# Tuning a nanobody against a bacterial glutamine amidotransferase domain-containing protein

The target, a bacterial glutamine amidotransferase domain-containing protein: METKKTIAIINDPQVTLGSIQPNDIDQIFAWEIDWKSLSPKDNYIVLGGHMGAYDTEEFPYLTSEKKWLRKVIPLGTKILGICLGAQLIADAMGGKAYLSDEIEFGFKKLEFHNNYDFLSKFENLSVFVWHRDTFTLPPDAELIATSEFPQIFKLFNTFALQFHPEITKELFDIWYNNDISKKELSKFNISQVRTHLANNEELIANGMNKLYEDWKNLKL

The starting binder, a nanobody (VHH): QVQLVESGGGLVQAGGSLRLSCAASGFTYIPPVMGWYRQAPGKQRELVAAIAFYGKTKYADFVKGRFTISRGNAKNTVYLQMNSLSVEDTAVYYCATAGPGNFSLDDMDYWGQGTQVTVSS

The site consists largely of target loops. P13 and Q14 meet the binder's recognition loops, CDR1 to CDR3, beside an aromatic patch of W31, H50, F59 and Y61 and the acidic E58. Target F29 lies on a strand, and E170 and I174 on a helix. Numbering is sequential along each chain and follows no antibody scheme. All structures and outcomes here are computed, and none has been tested by experiment.

## 1. Position 53

The computed result for F to W at position 53 is tighter binding than in the starting design. In CDR2, F53 rests against target P13, W31, F59 and Y61, with a backbone hydrogen bond to W31. W53 keeps the packing with the first three, reaches H50, and hydrogen-bonds to Y61 instead of W31. The indole offers a broader face and an NH donor, which probably suit this aromatic, partly polar patch. The mutation is carried forward.

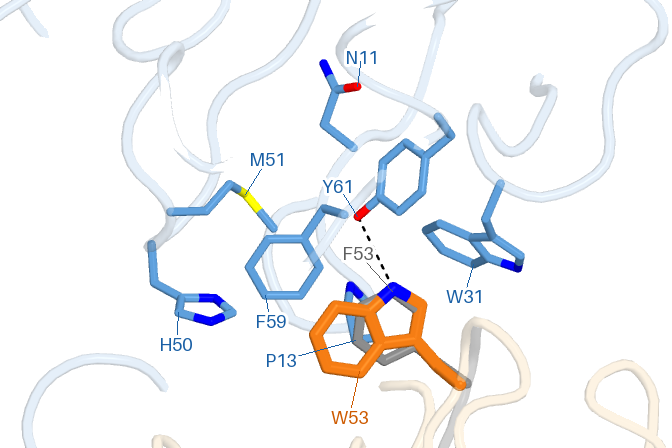
F to W at position 53, with the old side chain gray, the new one orange, and target residues including P13, W31, H50 and Y61 blue. In every panel, a dashed line is a polar contact in that particular model; only those that persist from model to model count as bonds in the text.

## 2. Positions 30, 53, 56 and 103

With I to M at position 30, W to D at 53, K to Y at 56 and F to N at 103 introduced, predicted affinity falls far below that of the best design so far. The binder cannot be placed reliably, so its new contacts are unknown. Plausible costs include losing the salt bridge from binder K56 to target E58 and replacing two rings that touch target H50 with small polar groups.

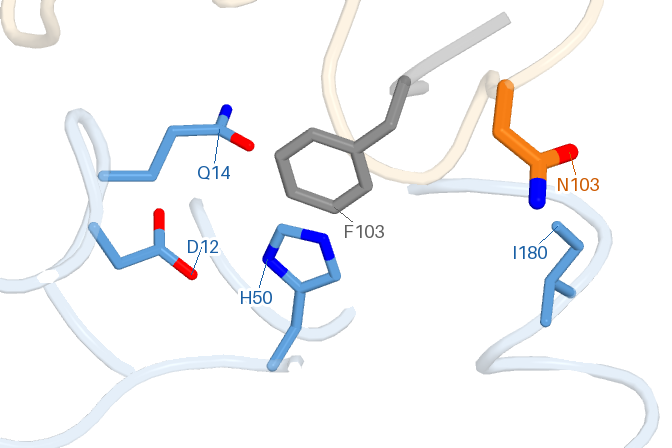
F to N at position 103, overlaid on the earlier pose, near target D12, Q14, H50 and I180.

## 3. Positions 30, 53, 99 and 103

If you change I to F at position 30, W to F at 53, G to L at 99 and F to T at 103, predicted binding goes down sharply. No dependable complex emerges. The design adds bulk where binder I30 fits against target P13 and F29, while shrinking two side chains that meet target H50. Either could contribute, as could the new leucine.

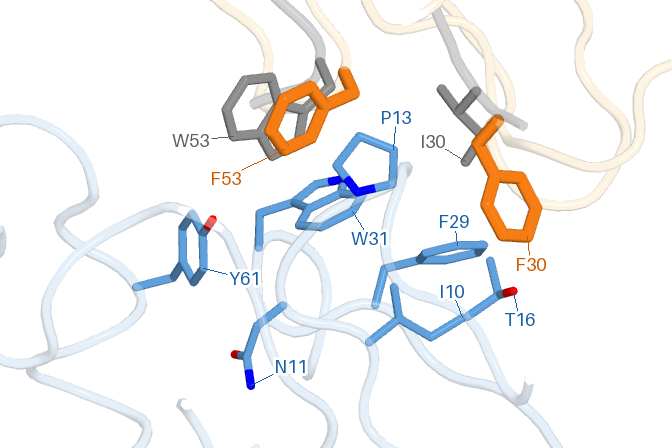
W to F at position 53 and I to F at 30, with target P13, F29, W31 and Y61.

## 4. Positions 53, 99, 100 and 101

Within the binder, changing W to M at position 53, G to H at 99, P to K at 100 and G to H at 101 greatly decreases predicted affinity. Beforehand, P100 leans on target I174 and G101 makes a backbone hydrogen bond with target Q14. Afterwards the binding geometry is uncertain. The new residues may reshape CDR3, and methionine lacks the flat face of the indole.

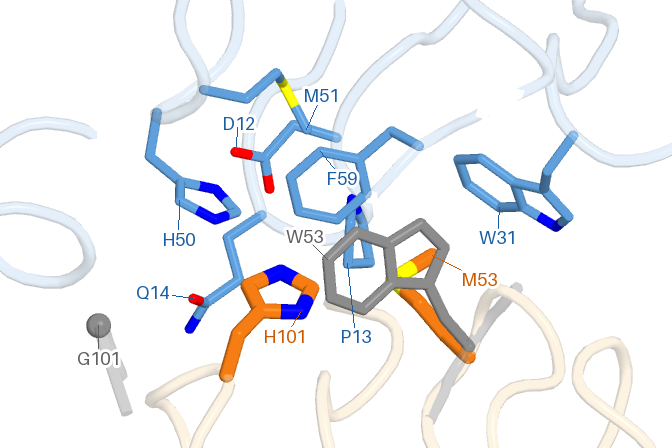
W to M at position 53 and G to H at 101, overlaid on the earlier pose, with target P13, Q14, W31 and H50.

## 5. Positions 53 and 100

The computed result for W to F at position 53 with P to G at 100 is much weaker binding. No trustworthy arrangement is found. Since F53 restores the starting residue, this is the starting design with only its proline replaced. That suggests this version of CDR3 depends on P100, for stiffness or for its contact with target I174.

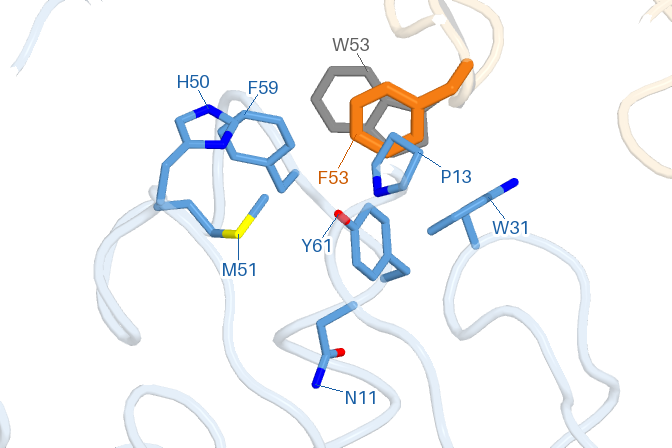
W to F at position 53, among target P13, W31, H50, F59 and Y61.

## 6. Positions 53, 101, 104 and 106

With W to F at position 53, G to R at 101, S to G at 104 and D to G at 106 introduced, modelled affinity falls steeply. The new interface is unresolved. Binder S104 and D106 have no lasting target contacts to lose, but glycines there might loosen CDR3. Arginine may also fit poorly where G101 approaches target Q14.

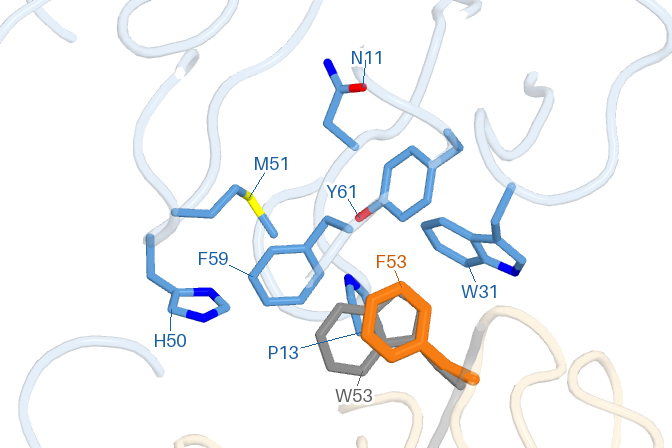
W to F at position 53, with target W31, H50, M51 and Y61 nearby.

## 7. Positions 29 and 54

If you change Y to R at position 29 and Y to W at 54, binding is expected to go down a long way. In the best design so far, Y29 lies against target Q14 and I174, while Y54 contacts target W31, F59 and Y61 and hydrogen-bonds to E58. The mutant has no credible docked structure. Charge beside a nonpolar helix residue and loss of the hydroxyl at 54 are both possible causes.

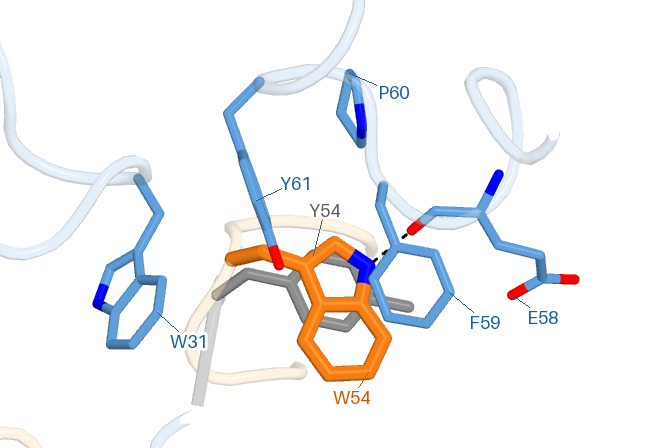
Y to W at position 54, beside target W31, E58, F59 and Y61.

## 8. Position 101

Within the binder, changing G to Y at position 101 strongly decreases predicted affinity. G101 has a backbone hydrogen bond with target Q14, but the tyrosine's contacts cannot be established. Glycine tolerates tight spaces and unusual backbone angles, so with these neighbours the loop may be unable to accommodate a large side chain. Design 1 remains the best design so far.

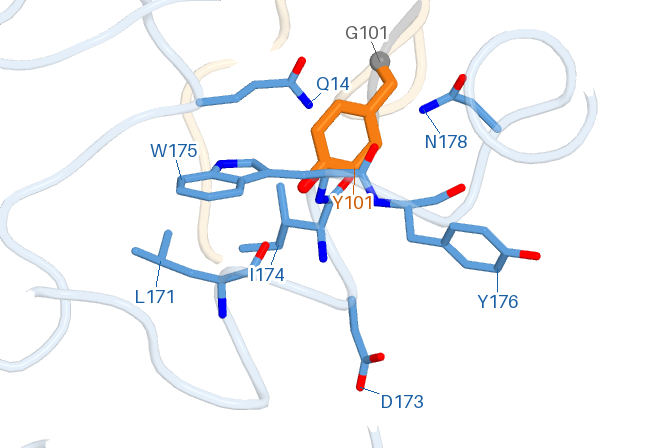
G to Y at position 101, overlaid on the earlier pose, near target Q14, I174, W175 and N178.

## 9. Positions 98 to 101

The computed result for A to G at position 98, G to N at 99, P to G at 100 and G to Y at 101 is tighter binding. Y101 now hydrogen-bonds to target D12 and Q14 and packs against both and H50. N99 makes a backbone hydrogen bond with Q14, which G99 only grazes. G100 gives up the proline's contact with target I174 and just brushes N178, G98 has no steady partner, and binder F103 leaves H50.

The tyrosine that is so costly alone in design 8 thus finds a place. Probably the relocated glycines let the loop present the ring differently, although no single mutation can take the credit. All four are carried forward.

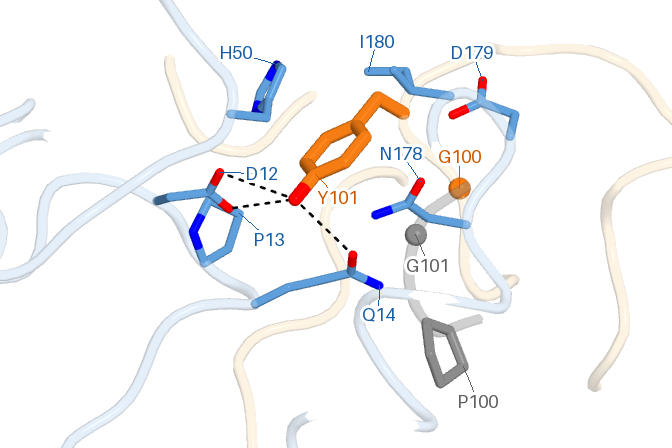
G to Y at position 101 and P to G at 100, with the old binder overlaid on the new pose, near target D12, Q14, H50 and N178.

## 10. Positions 28, 32, 54 and 102

With T to I at position 28, P to G at 32, Y to P at 54 and N to M at 102 introduced, predicted affinity falls far below that of design 9. The complex is too uncertain to read. The new side chains cannot reproduce the hydrogen bonds from T28 to target E170 or from Y54 to target E58, and glycine lacks the ring that P32 sets against target P13 and Q14. These losses may add up.

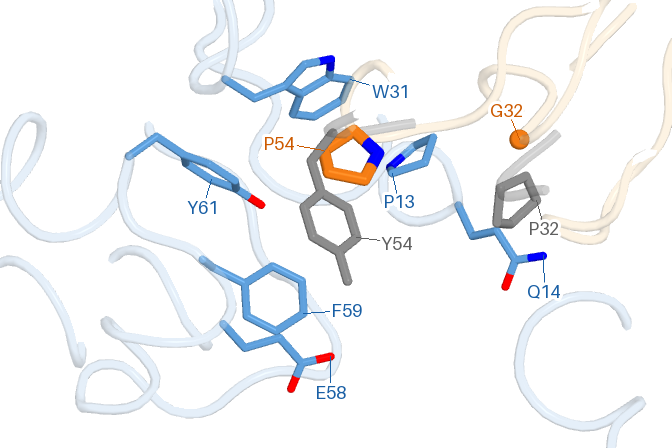
Y to P at position 54 and P to G at 32, with target P13, Q14, E58 and F59.

## 11. Position 54

If you change Y to V at position 54, predicted binding goes down. Y54 hydrogen-bonds to target E58 and lies against E58 and F59, whereas valine touches only target W31. The neighbouring binder W53 also loses its hydrogen bond to target Y61. This position appears to need the reach and polar tip that tyrosine supplies.

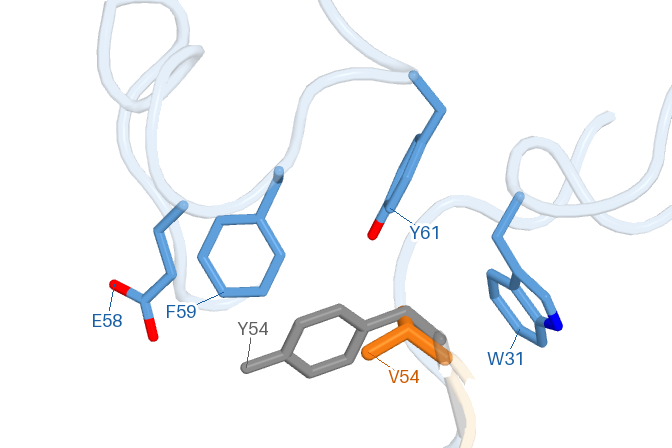
Y to V at position 54, beside target W31, E58, F59 and Y61.

## 12. Positions 53 and 98

Within the binder, changing W to F at position 53 and G to A at 98 decreases modelled affinity. F53 holds on to target P13 and W31 but loses H50, F59 and the hydrogen bond to Y61. Position 98 has no steady contact either way. Elsewhere, binder I30 loses its backbone bond to P13 and its packing with W31, and Y101 its packing with target Q14, while K56 gains packing with target E58. The result agrees with design 1, though alanine may also affect the loop.

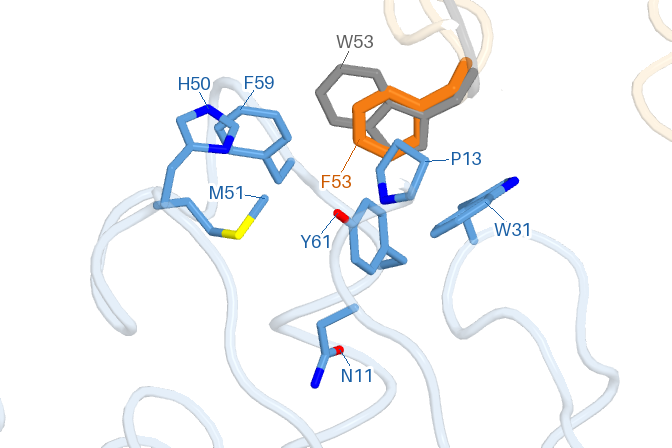
W to F at position 53, facing target P13, W31, H50, F59 and Y61.

## 13. Positions 53, 99, 101 and 102

The computed result for W to F at position 53, N to G at 99, Y to F at 101 and N to S at 102 is weaker binding. F101 still packs with target D12, Q14 and H50 and adds P13, but lacks the tyrosine's hydrogen bonds. G99 loses the backbone bond to Q14, and binder I30 the one to P13. F53 gives up target H50, F59 and the hydrogen bond to Y61. The retained packing apparently cannot offset these combined losses.

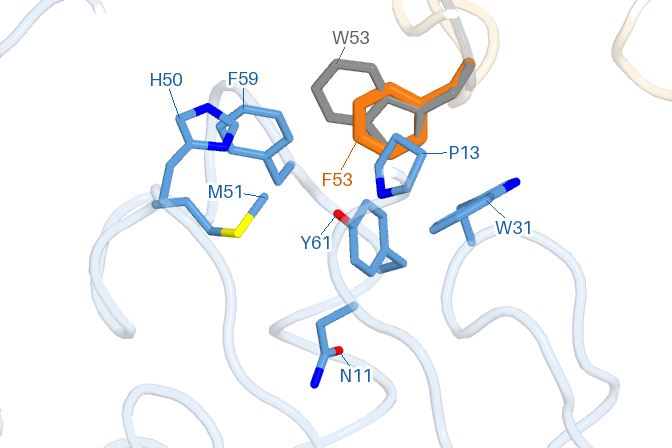
W to F at position 53, near target P13, W31, H50 and Y61.

## 14. Position 30

With I to F at position 30 introduced, predicted affinity falls. F30 keeps the backbone-to-backbone hydrogen bond with target P13 and the packing with P13 and W31, but no longer meets target F29. A branched aliphatic side chain seems to fill this space better than a larger, flat ring.

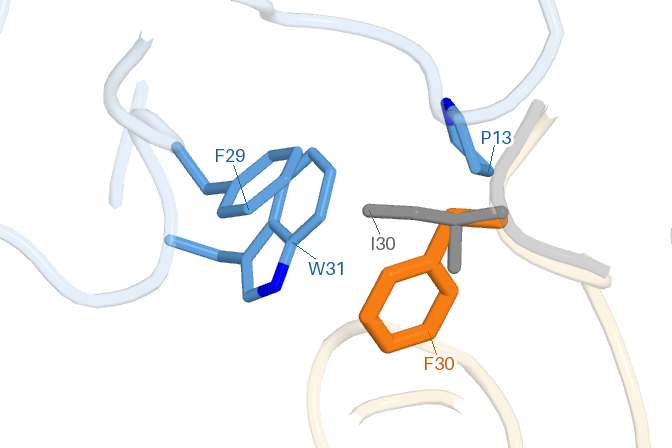
I to F at position 30, with target P13, F29 and W31.

## 15. Positions 58 and 107

If you change K to E at binder position 58 and D to G at 107, predicted binding goes up. Neither position touches the target consistently before or after, so direct contacts do not explain the gain. An indirect effect on charge distribution or loop shape is possible. Both mutations are kept.

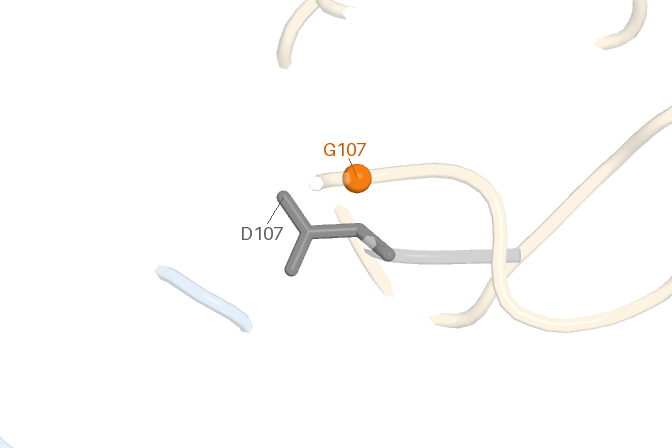
D to G at position 107, with no target residue close enough to be drawn.

## What the target asks of a binder

Design 15 is the best overall: QVQLVESGGGLVQAGGSLRLSCAASGFTYIPPVMGWYRQAPGKQRELVAAIAWYGKTEYADFVKGRFTISRGNAKNTVYLQMNSLSVEDTAVYYCATGNGYNFSLDGMDYWGQGTQVTVSS

It carries W53, E58, G98, N99, G100, Y101 and G107, and is predicted to bind far better than the starting design, with moderate confidence in the modelled interface. In this complex, CDR3 also engages the target stretch N178 to I180, with Y101 and N102 hydrogen-bonding to target D179.

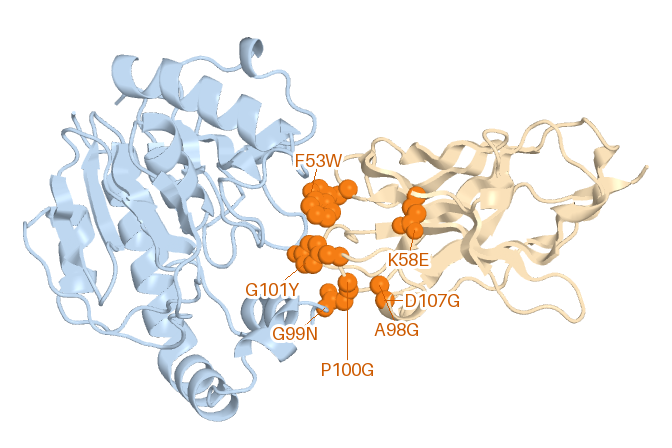
The final complex, with the target pale blue, the binder pale orange, and side chains that differ from the start as orange spheres.

The predictions favor three aromatic binder residues that can also form hydrogen bonds: W53 in the patch of target P13, W31, H50, F59 and Y61, Y54 beside target E58, and Y101 against target D12, Q14 and H50. Y101 is favored only together with the remodelled G98, N99 and G100. A branched aliphatic residue suits position 30. The binder also retains Y29 and P32 against target Q14, and salt bridges from K56 and K75 to target E58 and E32, although none of these is tested alone.

The predictions disfavor phenylalanine in place of W53 or I30, valine in place of Y54, and a bulky residue at 101 in an otherwise unchanged loop. Positions 98 to 101 are best treated as a unit, because a mutation that is harmful alone can belong to a favorable combination.